The target was a DUF192 domain-containing protein from Chloroflexota.

Target sequence: MVRVGSLDFPVETAVKADDRIRGLSGRASLDAGTGMLFIFEKAERLRFWMREMEIPLDMVWISEDCRVVDVSENVPFPDPETSLEDLPRYAPESPAKYVLEINGGEAADLGLGVGDEVEFLNAIAGRFDC

Starting antibody Fv, with heavy (HC) and light (LC) chains each numbered sequentially: VH: DVQLQESGPSLVKPSQTLSLTCSVTGDSISNDRWSWIRKFPGNRLEYMGYVYNPRSKKYNPSLKSRISITRDTSKNQYYLDLNSVTTEDTATYYCANYRGFYWGQGTLVTVSA VL: DIVLTQSPATLSVTPGNSVSLSCRASQSVLQFFHWYQQKSHESPRLLIKYILRRASGIPSRFRGRGRGTRFRLSINSVETEDFGMYFCQQLFGGSSTFGGGTKLEIK

All structures and binding changes here came from computational prediction, and none was measured.

## Candidate 1: HC 56, LC 32 and LC 49

We begin with HC p.Ser56Gly, LC p.Phe32Gln and LC p.Lys49Val. The serine had rested against target Ala28 and the phenylalanine against target Gly33, while the framework lysine only grazed target Asp109.

The variant was predicted to behave as a severely compromised binder, and the parent sequence was kept. No reliable placement emerged, so no single mutation could be blamed.

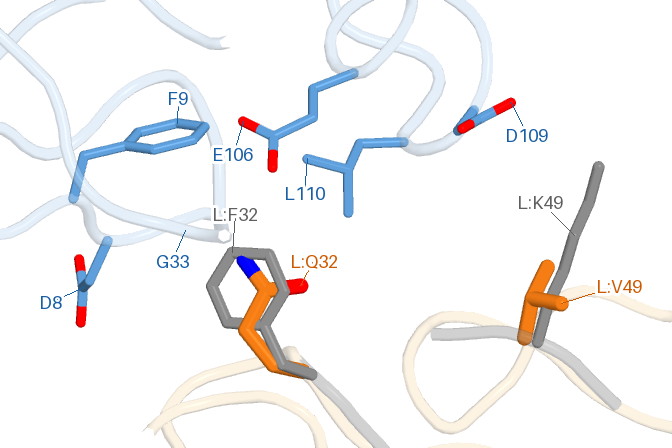
LC p.Phe32Gln and p.Lys49Val laid onto the parent's pose near target Gly33, Glu106 and Asp109, with old side chains gray, new ones orange and target residues blue. Only one of the repeated predictions is pictured each time, with dashes for its possible hydrogen bonds; only those that persist from model to model count as bonds in the text.

## Candidate 2: LC 50

Next came LC p.Tyr50Phe, in CDR-L2, where the tyrosine lay against target Asp109 and Leu110.

The predicted effect on target engagement was a large reduction from the parent sequence. The model could not settle on a pose. Only a hydroxyl had been removed, and it had shown no hydrogen bond to the target, so the contacts left this unexplained.

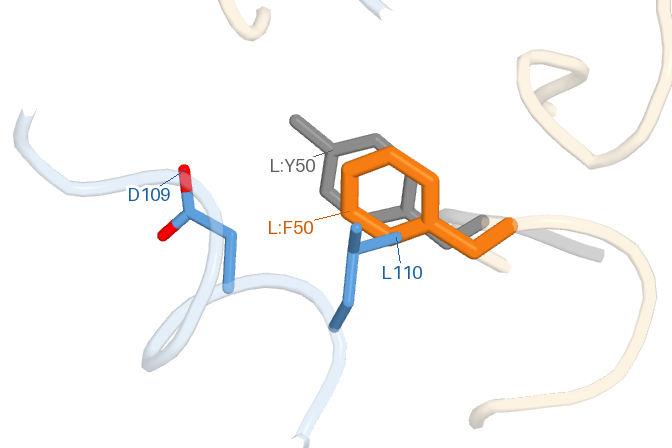
LC p.Tyr50Phe beside target Asp109 and Leu110.

## Candidate 3: HC 33

HC p.Arg33Pro replaced a CDR-H1 arginine that hydrogen-bonded to target Asn103.

Modelled binding was strongly impaired, with no trustworthy arrangement of the complex. Proline cannot donate that bond and also restricts the backbone, which may have distorted the loop.

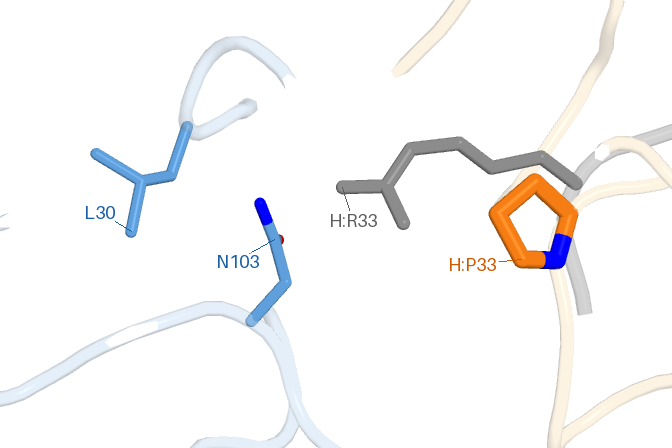
HC p.Arg33Pro with target Leu30 and Asn103.

## Candidate 4: HC 101

In CDR-H3, HC p.Phe101Asn changed a ring that leaned on target Asp109.

This candidate was predicted to be a much poorer binder, and its position on the target was uncertain. A small polar amide may have been unable to supply the ring's packing, either against the target or within the antibody.

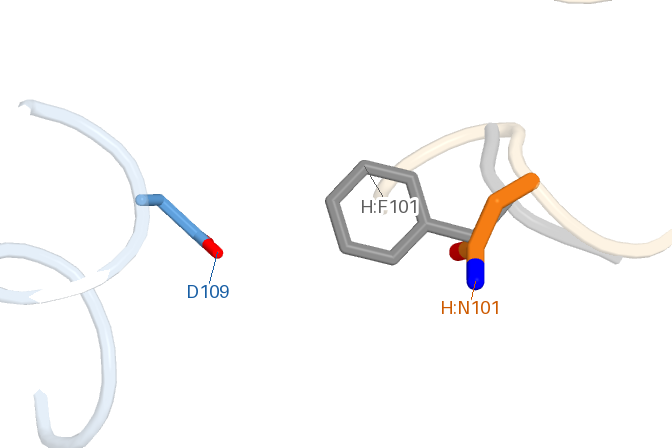
HC p.Phe101Asn near target Asp109.

## Candidate 5: LC 50

LC p.Tyr50Ala returned to the tyrosine covering target Asp109 and Leu110.

Computed engagement fell far below that of the parent sequence, again without a dependable pose. Lost bulk could have contributed, but phenylalanine had kept the ring and also fared badly, so size was not a full explanation.

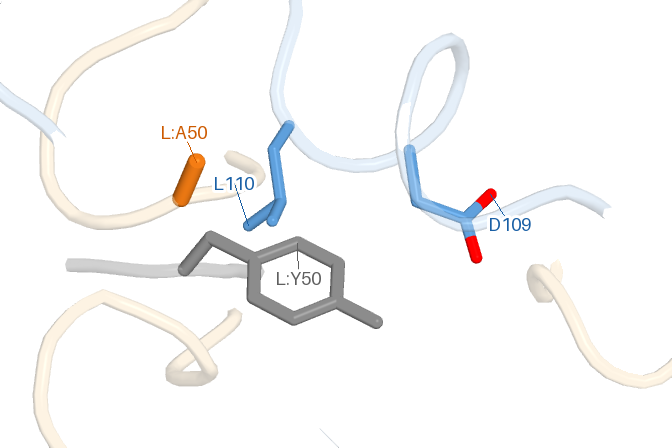
LC p.Tyr50Ala beside target Asp109 and Leu110.

## Candidate 6: HC 55, LC 32 and LC 91

This candidate combined HC p.Arg55Asn, LC p.Phe32Asn and LC p.Leu91Asp. The arginine had formed a salt bridge with target Glu54, hydrogen-bonded to the Gly26 backbone and touched Ala28. The phenylalanine met target Gly33, and the leucine brushed target Ala32.

Predicted binding was severely impaired, and no convincing complex formed. Removing a positive charge and adding a negative one plausibly suited this acidic surface poorly, though the mutations were not tested separately.

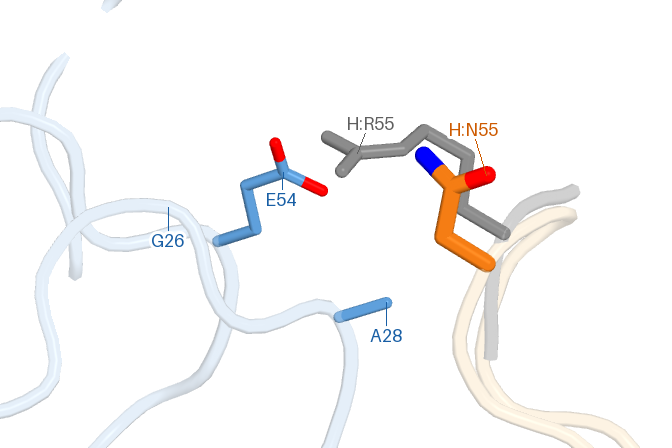
HC p.Arg55Asn laid onto the parent's pose near target Gly26, Ala28 and Glu54.

## Candidate 7: LC 30, 50 and 94

Here the mutations were LC p.Leu30Phe, p.Tyr50Phe and p.Gly94Lys. On the target, the leucine had contacted Asp8 and Pro10, the tyrosine Asp109 and Leu110, and the glycine, only faintly, Ala32.

The variant was predicted to be an improved binder and became the parent sequence. LC Phe30 reached additionally to target Met1, LC Phe50 kept the tyrosine's partners, and LC Lys94 formed a salt bridge with target Asp31. Elsewhere, HC Tyr52 gained target Phe77, and LC Phe32 gained target Glu106 and Leu110. HC Arg33, Tyr98 and Phe101 lost their respective contacts with target Asn103, Ala32 and Asp109.

Wider packing and the new charge pair may have helped, but the credit belonged to the set. Notice that p.Tyr50Phe had fared very badly alone: its effect depended on context.

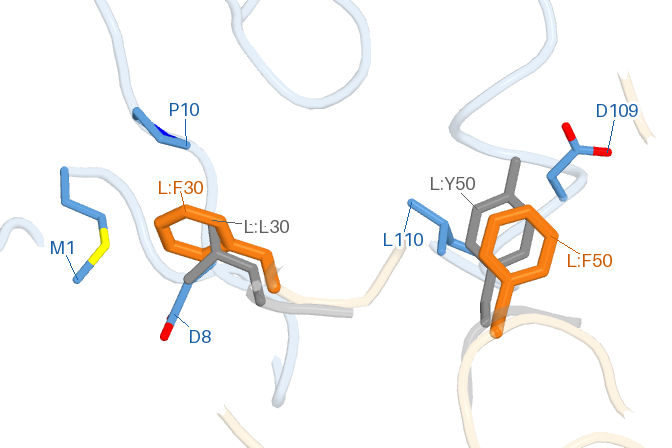
LC p.Leu30Phe and p.Tyr50Phe with target Met1, Asp8, Pro10, Asp109 and Leu110.

## Candidate 8: HC 52

HC p.Tyr52Trp enlarged a CDR-H2 ring that sat against target Pro56 and Phe77.

Predicted engagement was reduced relative to the parent sequence. Tryptophan kept Pro56 but lost Phe77, suggesting that shape mattered more than added surface.

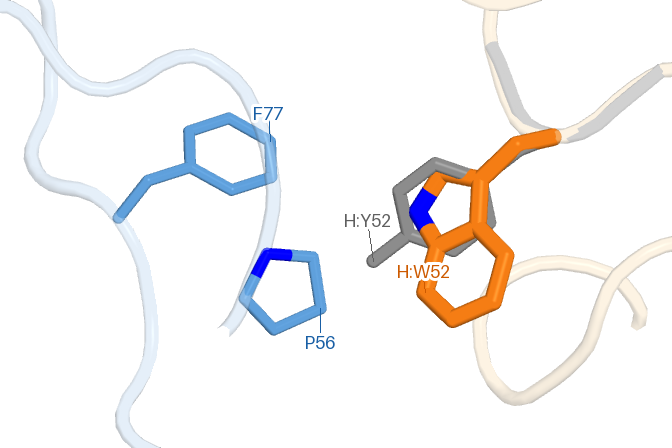
HC p.Tyr52Trp near target Pro56 and Phe77.

## Candidate 9: LC 32

LC p.Phe32Met altered a CDR-L1 residue that by now touched target Gly33, Glu106 and Leu110.

Modelled binding improved, and the mutation was carried forward. Methionine gave up Glu106 and Leu110 to nestle against target Ala32 and Gly33, while LC Arg53 picked up packing on target Leu110. A flexible, nonpolar chain probably fitted these small loop residues better than a rigid ring.

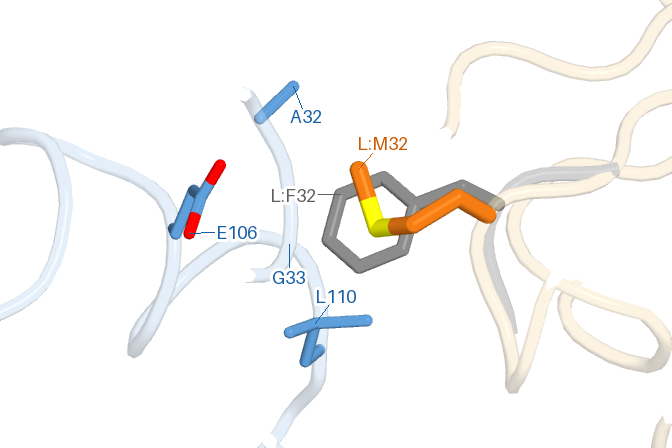
LC p.Phe32Met among target Ala32, Gly33, Glu106 and Leu110.

## Candidate 10: LC 92

LC p.Phe92Met made the same exchange in CDR-L3, where the ring lay on target Pro10 and Thr34.

The variant was predicted to be a compromised binder and was set aside. Methionine kept Pro10 but traded Thr34 for Gly33, and HC Tyr52 lost a contact with target Ile55. Here a flat ring seemed the better fit, as it often is against proline.

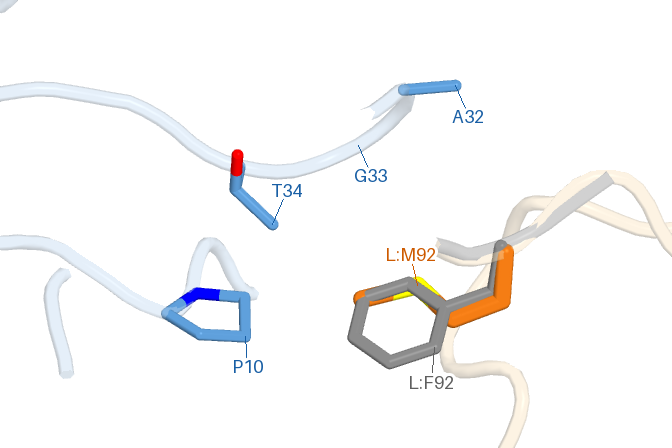
LC p.Phe92Met with target Pro10, Gly33 and Thr34.

## Candidate 11: HC 52

HC p.Tyr52Ile replaced the tyrosine that, in the current parent sequence, spanned target Ile55, Pro56 and Phe77.

The computed effect was reduced engagement. Isoleucine reached only Ile55, and LC Gly93 lost its backbone hydrogen bond to target Ala32. Both a larger and a smaller replacement had now lost Phe77, suggesting that tyrosine's shape suited this patch.

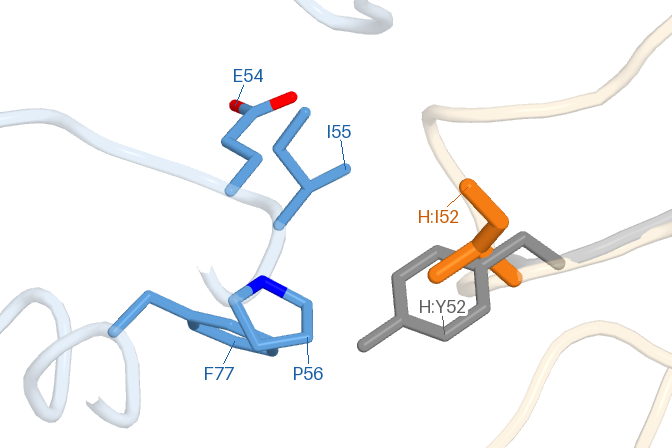
HC p.Tyr52Ile near target Ile55, Pro56 and Phe77.

## Candidate 12: HC 55, LC 30 and LC 93

HC p.Arg55Ser came with LC p.Phe30Tyr and p.Gly93Asn. The arginine had touched target Ala28 and paired with Glu54. The phenylalanine covered target Met1, Asp8 and Pro10, and the glycine bonded backbone to backbone with target Ala32.

Predicted binding was greatly impaired. Both new LC residues kept the old contacts, but serine lost the salt bridge and scarcely reached Ala28. LC Lys94 also parted from target Asp31, and HC Tyr52 from target Ile55 and Phe77. Losing the arginine was a plausible cause, consistent with candidate 6, although neither candidate isolated it.

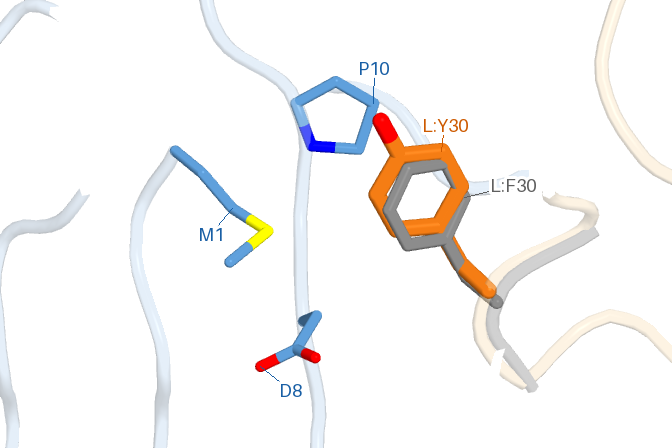
LC p.Phe30Tyr with target Met1, Asp8 and Pro10.

## Candidate 13: HC 56

HC p.Ser56Asn changed a CDR-H2 serine that now hydrogen-bonded to the backbone of target Ala28.

The variant was predicted to be a better binder and became the parent sequence. Asparagine kept the bond and added packing on target Ala28 and Ser29, although HC Tyr52 slipped off target Ile55. The slightly longer polar side chain probably filled more space along this loop while still satisfying its backbone.

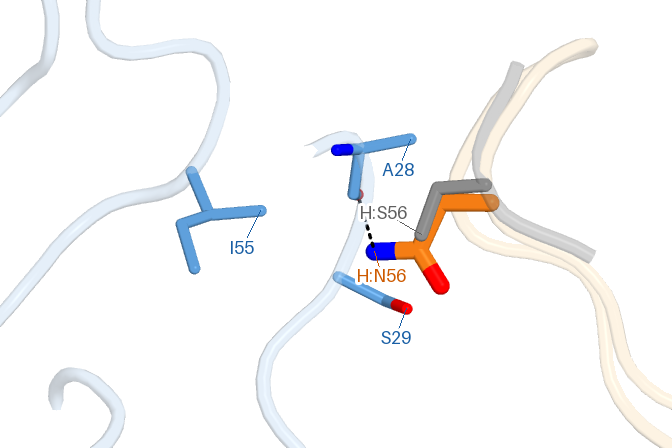
HC p.Ser56Asn near target Ala28, Ser29 and Ile55.

## Candidate 14: HC 53

Nearby, HC p.Asn53Tyr replaced a residue that only skimmed target Glu54.

Modelled engagement was lower than that of the parent sequence. Tyrosine packed on target Phe77 and HC Arg33 regained its bond to target Asn103, while LC Phe92 lost contact with target Gly33. These changes did not clearly explain the decline; added contacts were no guarantee of a better prediction.

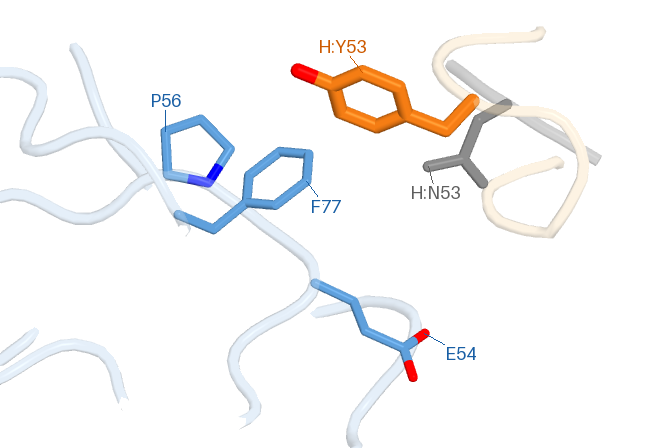
HC p.Asn53Tyr with target Glu54, Pro56 and Phe77.

## Candidate 15: LC 50

LC p.Phe50Pro replaced the ring lying across target Asp109 and Leu110.

Predicted binding was sharply impaired. Proline held only Leu110, which LC Met32 now also touched, and HC Tyr98 lost a contact with target Ala32. Shorter reach and a constrained backbone probably suited this helical patch poorly.

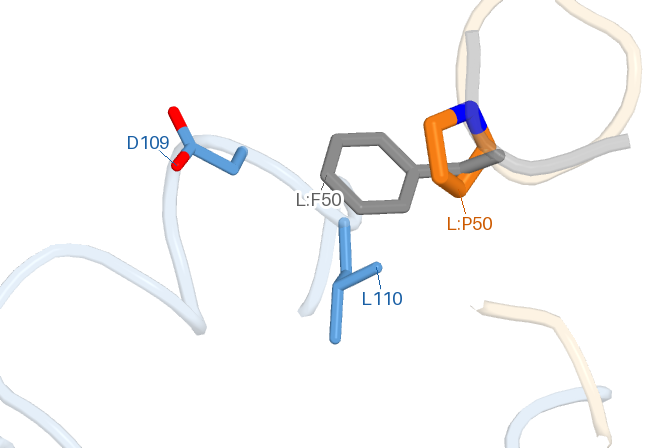
LC p.Phe50Pro beside target Asp109 and Leu110.

## Candidate 16: HC 33, LC 31 and LC 32

This candidate carried HC p.Arg33Lys with LC p.Gln31Asn and p.Met32Tyr. The arginine had been in marginal contact with target Ala32. The glutamine packed on target Leu7 and Leu110 and bonded to the Asp8 backbone, and the methionine met target Ala32 and Gly33.

The variant was predicted to be a far weaker binder. Lysine found no stable partner, and asparagine preserved glutamine's contacts. Tyrosine kept Gly33 and hydrogen-bonded to target Glu106 but left Ala32, as did HC Tyr98. Restoring a ring may have undone the gain of candidate 9, though the other mutations could have contributed.

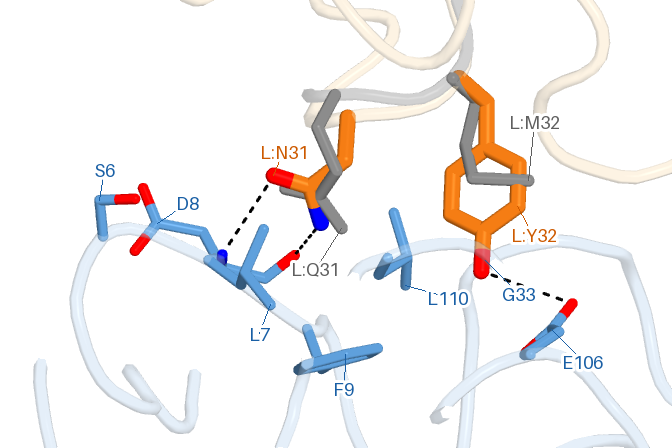
LC p.Gln31Asn and p.Met32Tyr with target Leu7, Asp8, Gly33, Glu106 and Leu110.

## Candidate 17: LC 30, 50 and 91

LC p.Phe30Tyr, p.Phe50Leu and p.Leu91Tyr were made together. On the target, the first residue had covered Met1, Asp8 and Pro10, the second Asp109 and Leu110, and the third had just brushed Ala32.

Computed engagement was reduced, and the parent sequence stayed. LC Tyr30 lost Met1, while the other replacements kept their predecessors' contacts. Tyrosine had retained Met1 in candidate 12, so the hydroxyl alone was not a clear explanation.

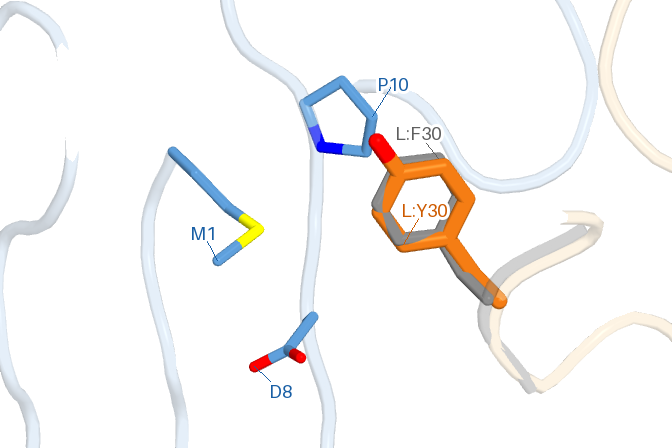
LC p.Phe30Tyr near target Met1, Asp8 and Pro10.

## The resulting design and the target's preferences

Candidate 13 was the best overall, predicted to bind far better than the start and with a confidently modelled interface. It carried HC p.Ser56Asn and LC p.Leu30Phe, p.Phe32Met, p.Tyr50Phe and p.Gly94Lys.

Final sequence: VH: DVQLQESGPSLVKPSQTLSLTCSVTGDSISNDRWSWIRKFPGNRLEYMGYVYNPRNKKYNPSLKSRISITRDTSKNQYYLDLNSVTTEDTATYYCANYRGFYWGQGTLVTVSA VL: DIVLTQSPATLSVTPGNSVSLSCRASQSVFQMFHWYQQKSHESPRLLIKFILRRASGIPSRFRGRGRGTRFRLSINSVETEDFGMYFCQQLFGKSSTFGGGTKLEIK

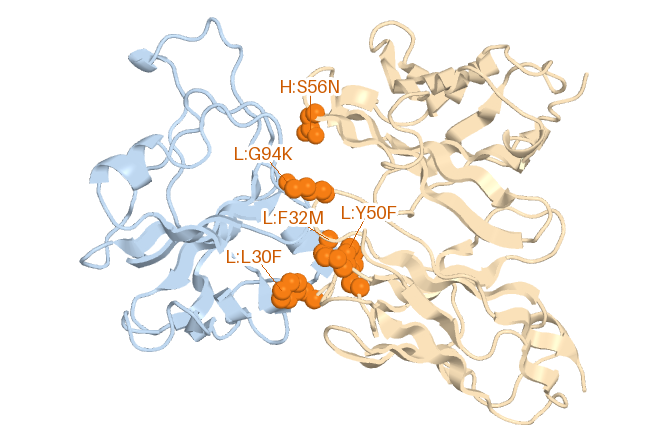
The whole final complex, with the target pale blue, the binder pale orange and side chains that differ from the start as orange spheres.

So what did the predictions favor? They favored positive charges facing the target's acidic residues: HC Arg55 at Glu54, HC Arg99 at Asp109 and LC Lys94 at Asp31. Framework LC Arg67 also paired with target Asp8, though it sat near the like charge of target Arg3.

They favored aromatic rings at LC 30 and 92, around target Pro10, and at LC 50, over target Asp109 and Leu110. Tyrosine was preferred at HC 52, although it was not among the final model's principal contacts. Along the target loop from Ala28 to Gly33, the clearest individual gains came from flexible methionine at LC 32 and polar asparagine at HC 56, with HC Tyr98 also packing on Ala32. The target's backbone offered further anchors: Asp8 for LC Gln31, Asp109 for LC Arg53 and Ala32 for LC Gly93.

The predictions argued against proline at HC 33 or LC 50, replacing the rings at HC 52, HC 101 or LC 92, and adding a ring at HC 53. Less certainly, because these mutations came in groups, they disfavored losing HC Arg55 or placing polar side chains at LC 32.